# A nanobody against an Acetobacteraceae NAD-dependent epimerase/dehydratase domain-containing protein

Target sequence: MPDDRYRIRASVMRLPQVHDRAKQGLITPLIETFRQNGTCAYVGDGSNLWPAAHVLDVARLYRLAIEKGATGAAWHAVAEEGVAMRDIVETLGRRLDLPVRPITPDEAAAFFGRLAMFAGFDMRASSALTRQALGWEAVGPGLITDLEQLEVGD

Starting nanobody, numbered sequentially along the chain: QVQLVESGGGSVQAGGSLRLSCAASGRTDDILLMAWFRQAPGKERENVAVIEIINGKPYYAESVKGRFTISRDNAKNTVYLQMNSLKPEDTAVYYCAAVVLDLDEFGLYGINRYWGQGTQVTVSS

The structures and binding effects described here are computed, and none has been measured.

## Step 1: Y109→Q

How does Y109→Q, in the binder's CDR3, affect predicted binding strength?

It increases, and this design becomes the current lead. The tyrosine lay against target V12 and G25. In a shifted pose, glutamine keeps G25, reaches L15 and V18, and hydrogen-bonds to the V18 backbone. Binder L101 also meets V18, while binder R113 stops packing on target T71. A slim, flexible amide seems well suited to the exposed backbone of this target strand.

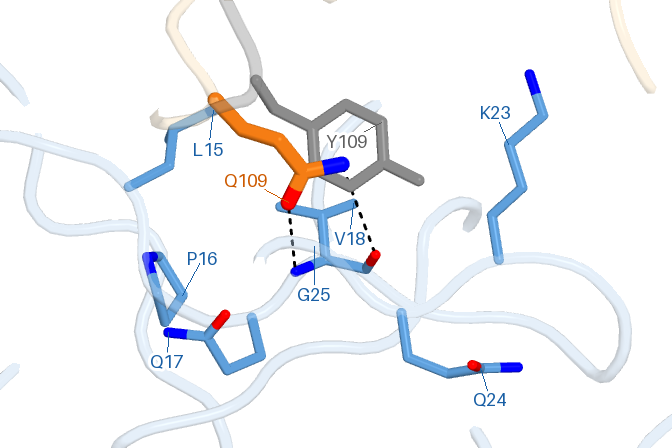
Y109→Q near target L15, V18 and G25, with the old side chain gray, the new one orange and target residues blue. The close-ups each come from a single predicted structure, whose polar contacts are dashed; the discussion ignores those that don't recur across predictions.

## Step 2: Y59→V and Q109→P

Are Y59→V in CDR2 and Q109→P good or bad news for binding?

Bad news, the prediction says. Valine still touches target R63 and adds E67, but cannot make the tyrosine's hydrogen bond to R63. Proline keeps only target L15, giving up G25 and the bond to V18. Each mutation removes a hydrogen bond, so either could be responsible.

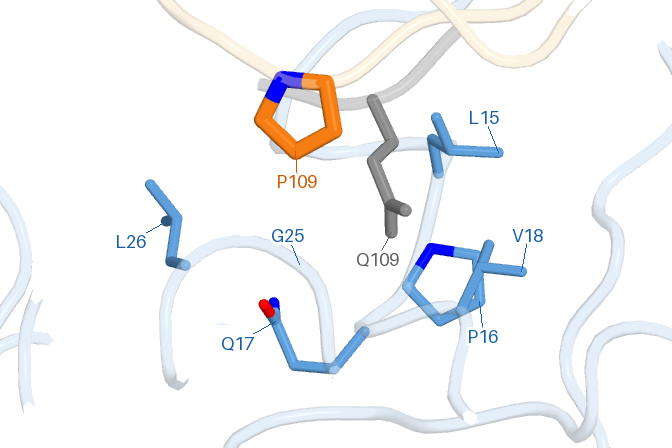
Q109→P beside target L15, V18 and G25.

## Step 3: Y59→L and F106→I

Would Y59→L with F106→I in CDR3 tighten or loosen the grip on the target?

They are expected to loosen it. Leucine, like valine, rests against target R63 and E67 without a hydrogen bond. F106 only grazed target R114, and isoleucine finds no lasting partner. Both Y59 replacements also coincide with binder L33 leaving target A59. This suggests the tyrosine is useful, though neither step changes it alone.

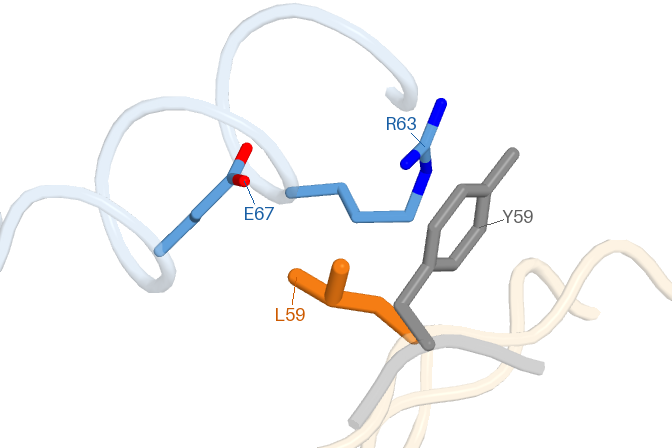
Y59→L beside target R63 and E67.

## Step 4: L33→P and L108→F

Would the binder bind better or worse after L33→P in CDR1 and L108→F in CDR3?

Worse, according to the prediction. L33 spanned A59, Y62 and R63 on a target helix, whereas proline touches Y62 and I66 in a shifted pose. Phenylalanine at 108 keeps target L26 and F118 and adds V12. Proline's short ring and constrained backbone may fit the helix poorly, but the two effects cannot be separated.

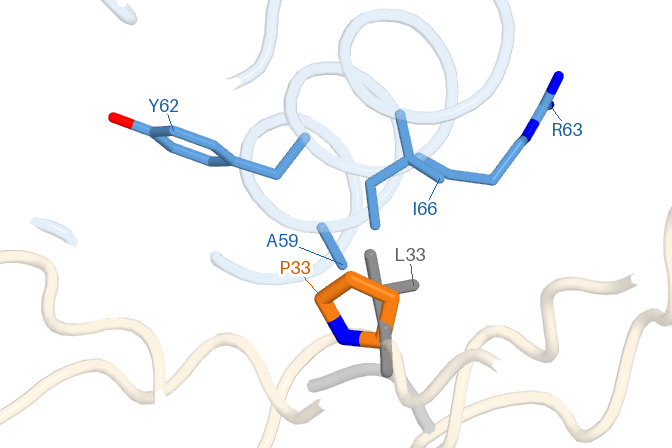
L33→P against target A59, Y62, R63 and I66.

## Step 5: L33→W and I111→Y

Are L33→W and the CDR3 mutation I111→Y likely to help or harm binding?

They are predicted to harm it severely. L33 lay on target A59, Y62 and R63, and I111 on target L15 and Y62. The mutant has no reliable modelled pose, so its contacts are unknown. Two larger aromatic side chains may simply overcrowd the space around Y62.

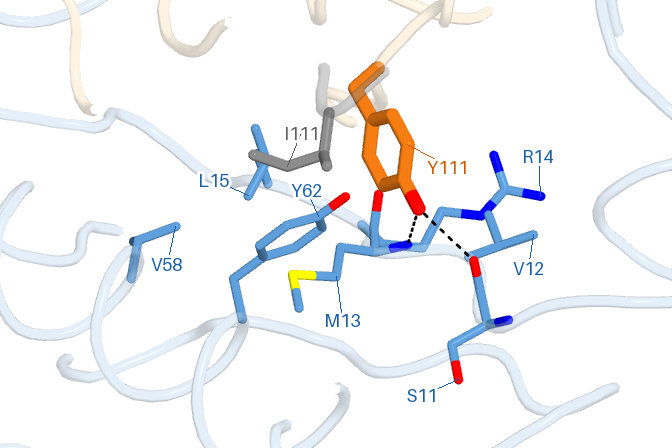
I111→Y near target V12, L15, V58 and Y62.

## Step 6: I54→N and E105→T

Which direction does binding move with I54→N in CDR2 and E105→T in CDR3?

Predicted binding moves downward. Isoleucine covered target V55 and L56, and the polar asparagine holds only L56. E105 had no stable partner, and threonine just brushes target R114. Poorer cover of a hydrophobic patch is a plausible cause, although removing a negative charge near an arginine could also contribute.

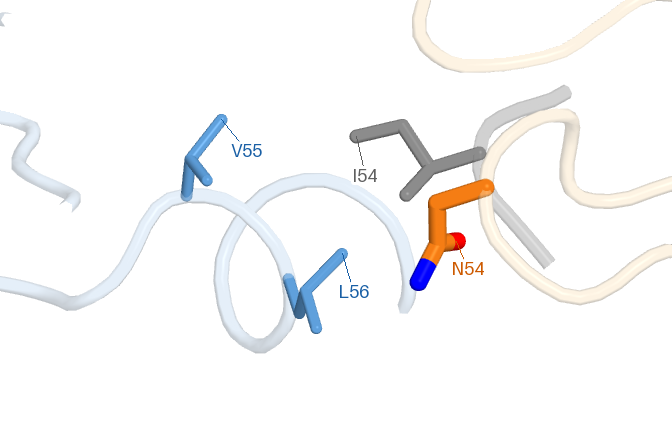
I54→N beside target V55 and L56.

## Step 7: L103→E and F106→L

What do the CDR3 mutations L103→E and F106→L do to binding strength?

Computed binding strength increases, and both enter the current lead. L103 had no regular contact, while glutamate comes just within reach of target K23, an opposite charge. Leucine at 106 settles against target R114, which phenylalanine only skimmed. Binder R113 also packs against target T71 again. Charge matching and a closer fit may both help.

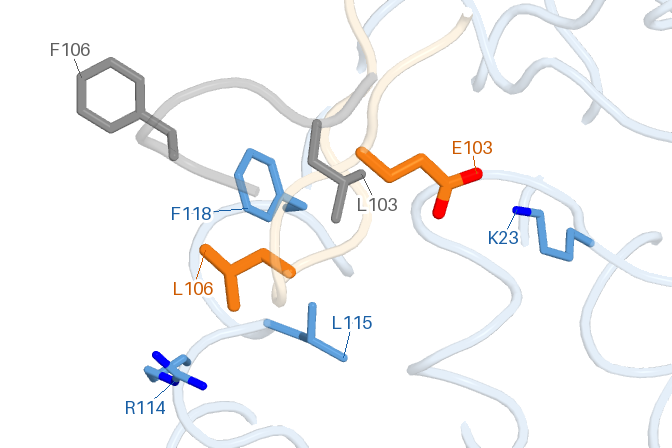
F106→L and L103→E near target K23, R114, L115 and F118, with the old binder laid onto the new pose.

## Step 8: G107→D

Is G107→D in CDR3 good or bad news for binding?

Very bad news, by the prediction. Glycine sat lightly against target G25 and L26. With aspartate the pose shifts, and the new side chain merely brushes target M13. Binder L106 loses target R114, and binder L108 loses target L26 and F118. Since this mutation is made alone, it suggests that the loop needs glycine's small size or backbone freedom to seat its neighbors.

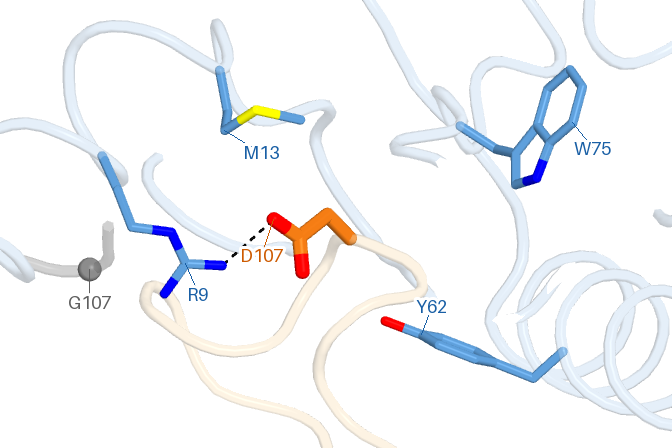
G107→D near target R9, M13, Y62 and W75, with the old binder laid onto the new pose.

## Step 9: L108→I

Would L108→I tighten or loosen the grip?

Probably neither: predicted binding is about the same, and the current lead stays. Isoleucine keeps target F118 but gives up L26, which instead forms a backbone-to-backbone hydrogen bond with binder G107. The loss and the gain may roughly cancel.

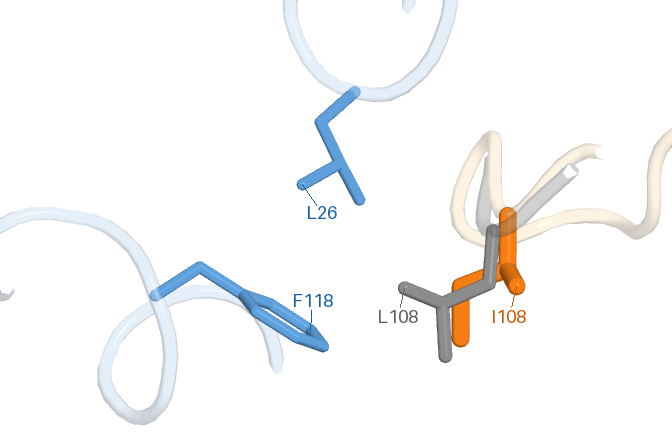
L108→I beside target L26 and F118.

## Step 10: L106→V and G107→Q

Would the binder bind better or worse after L106→V and G107→Q?

It is predicted to bind worse. The shorter valine no longer reaches target R114. Glutamine leaves glycine's place by target G25 and L26 for faint contact with R14, L15 and M123. Binder R113 also loses its hydrogen bond to target T71. The result fits a preference for glycine at 107, though the lost packing at 106 may matter too.

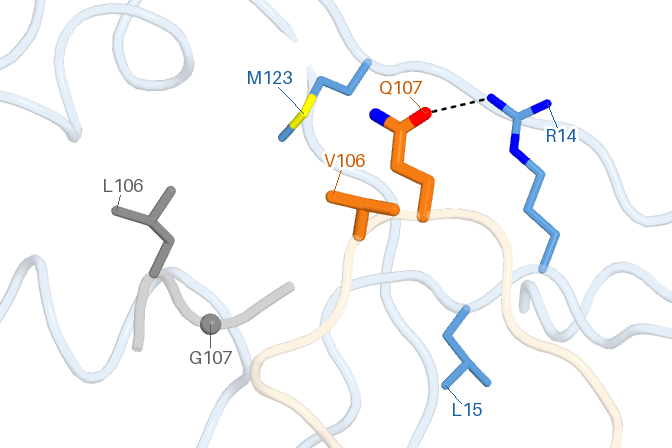
L106→V and G107→Q near target R14, L15 and M123, with the old binder laid onto the new pose.

## Step 11: G110→K and R113→M

Are G110→K and R113→M, both in CDR3, likely to help or harm binding?

They look neutral in the prediction and are not carried forward. Lysine, like the glycine before it, makes only glancing contact with target L15. Methionine trades arginine's hydrogen bond and packing at target T71 for contact with target I8 and I66. Hydrophobic packing may make up for the polar contact here.

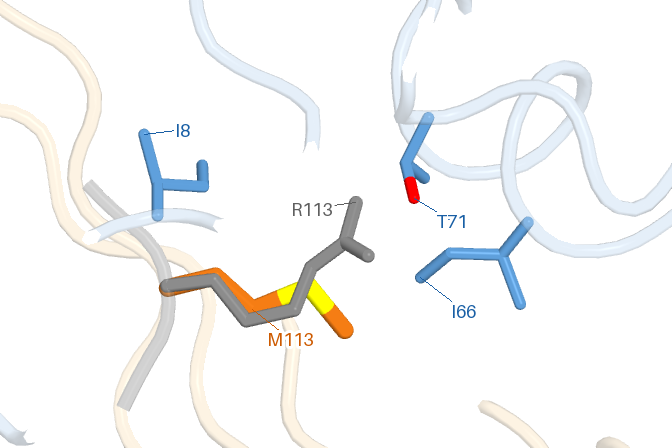
R113→M among target I8, I66 and T71.

## Step 12: G107→R and R113→A

Which way does binding move with G107→R and R113→A?

Downward, in the prediction. Where glycine skimmed target G25 and L26, arginine reaches P29 and forms a salt bridge with target E32. Alanine at 113 gives up target T71 and touches only I8. The new salt bridge is apparently too little to offset losing the glycine, shortening residue 113, or both.

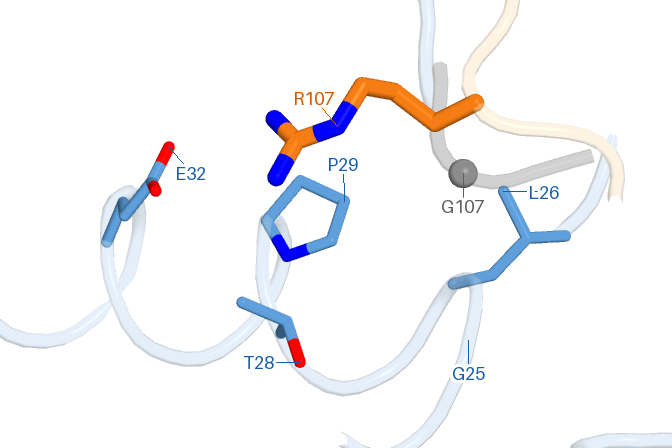
G107→R near target G25, L26, P29 and E32.

## Step 13: N112→Y and Y114→N

What is the impact of N112→Y and Y114→N, at the end of CDR3, on binding strength?

Predicted binding strength falls sharply. N112 just touched target S11, whereas tyrosine lies against target I8 and I66. Binder position 114 has no consistent contact before or after. The pose shifts, pulling binder L106 off target R114 and binder L108 off target L26 and F118. Changes at the base of the loop may disturb how the rest of it sits.

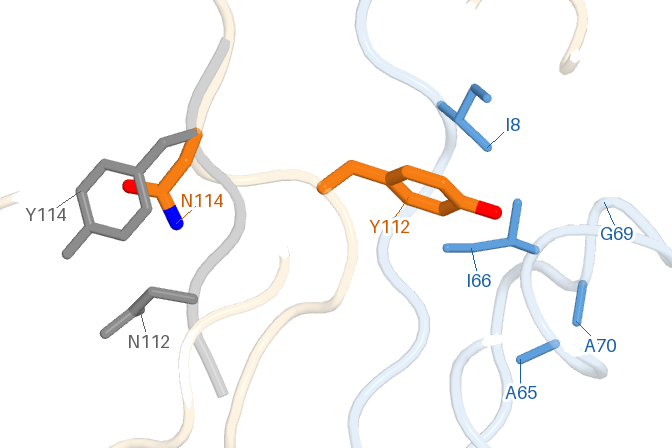
N112→Y and Y114→N near target I8, A65 and I66, with the old binder laid onto the new pose.

## Step 14: G107→A and Q109→L

Do G107→A and Q109→L bring good or bad news for binding?

The predicted news is very bad. Alanine only grazes target L15, away from glycine's place by G25 and L26. Leucine cannot reproduce glutamine's hydrogen bond to target V18 and finds no stable contact. The pose shifts, with binder L33 losing target A59 and binder R113 losing target T71. Either mutation could be unseating the loop.

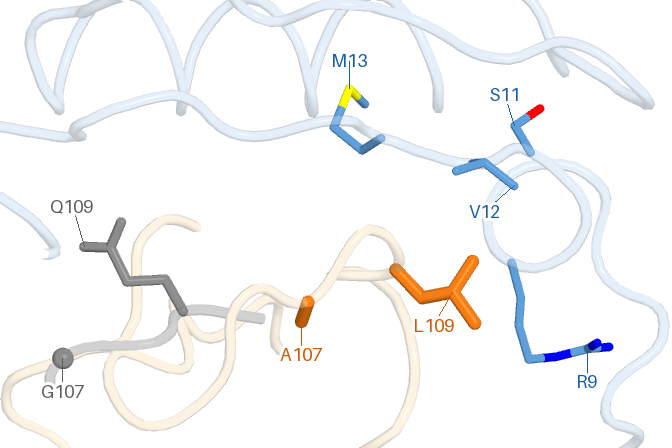
Q109→L and G107→A near target R9, S11, V12 and M13, with the old binder laid onto the new pose.

## Step 15: L101→R

Would L101→R in CDR3 tighten or loosen the grip?

The modelled grip loosens. Leucine simply rested on target V18. Arginine keeps that contact, hydrogen-bonds to the V18 backbone and forms a salt bridge with target D20, but also presses against the positively charged target K23. Binder R113 loses its hydrogen bond to target T71. Repulsion and the cost of shedding water from a charged group may outweigh the new bonds.

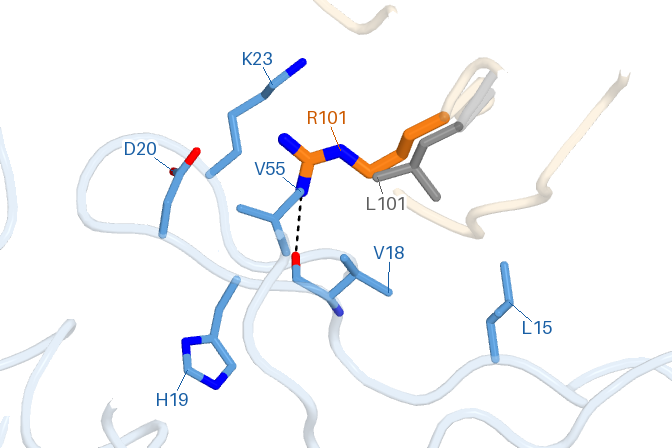
L101→R near target V18, D20 and K23.

## Step 16: L108→V and G110→Y

Would the binder bind better or worse after L108→V and G110→Y?

Better, according to the prediction, and both join the current lead. Valine keeps target F118 and releases L26, whose backbone now hydrogen-bonds to binder G107. Tyrosine covers target S11 and V12, where glycine only brushed L15, and binder L106 gains target L115. Isoleucine at 108 made a similar trade with no net effect, which hints that the tyrosine helps, but neither mutation is tested alone.

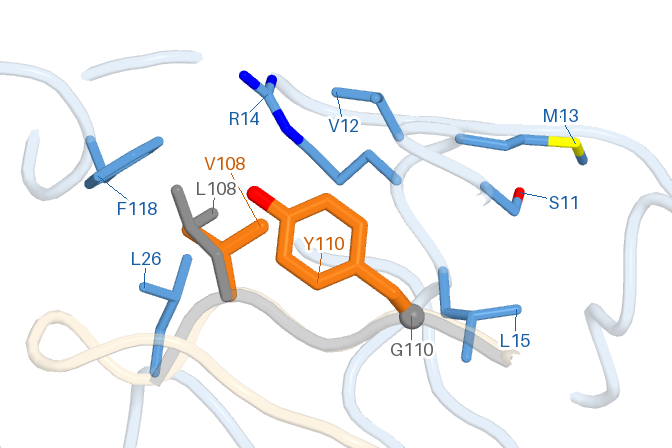
L108→V and G110→Y near target S11, V12, L26 and F118.

## What this target wants from a binder

The best design overall carries L103→E, F106→L, L108→V, Y109→Q and G110→Y, all in CDR3. It is predicted to bind far better than the starting nanobody, with a confidently modelled interface.

Its sequence: QVQLVESGGGSVQAGGSLRLSCAASGRTDDILLMAWFRQAPGKERENVAVIEIINGKPYYAESVKGRFTISRDNAKNTVYLQMNSLKPEDTAVYYCAAVVLDEDELGVQYINRYWGQGTQVTVSS

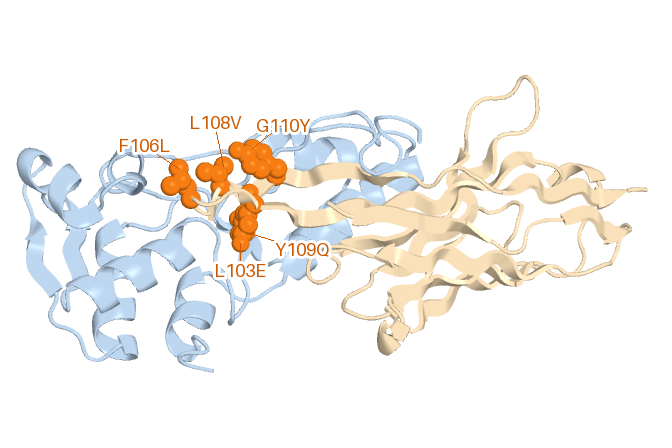
The final complex, with the target pale blue, the binder pale orange and side chains that differ from the start as orange spheres.

The predictions favor keeping hydrophobic cover over the target's helical surface from V55 to I66. Binder L32, L33, F37, V50, I54, V99 and I111 supply it, while binder E52 and Y59 hold target R63 with a salt bridge and a hydrogen bond.

In CDR3, they favor glycine at 107 and glutamine at 109, which bond to the target backbone at L26 and V18. Leucine suits 101, against target V18, and 106, against target R114 and L115. Position 108 accepts a modest aliphatic side chain on target F118, and 110 has room for tyrosine over target S11 and V12. Acidic side chains complement the target's positive charges: in the final model, binder D30 and E103 pair with K23, and binder E105 pairs with R114. Binder R113 bonds to target T71, though methionine appears tolerable there.

The predictions argue against replacing binder G107, putting a positive charge at 101 beside target K23, or enlarging both 33 and 111 around target Y62. Designs that lose the hydrogen bonds of binder Y59 or Q109, make 54 polar or rework 112 and 114 also fare worse, although those changes come in pairs. An added contact is no guarantee of better predicted binding, especially when it comes at the expense of those already in place.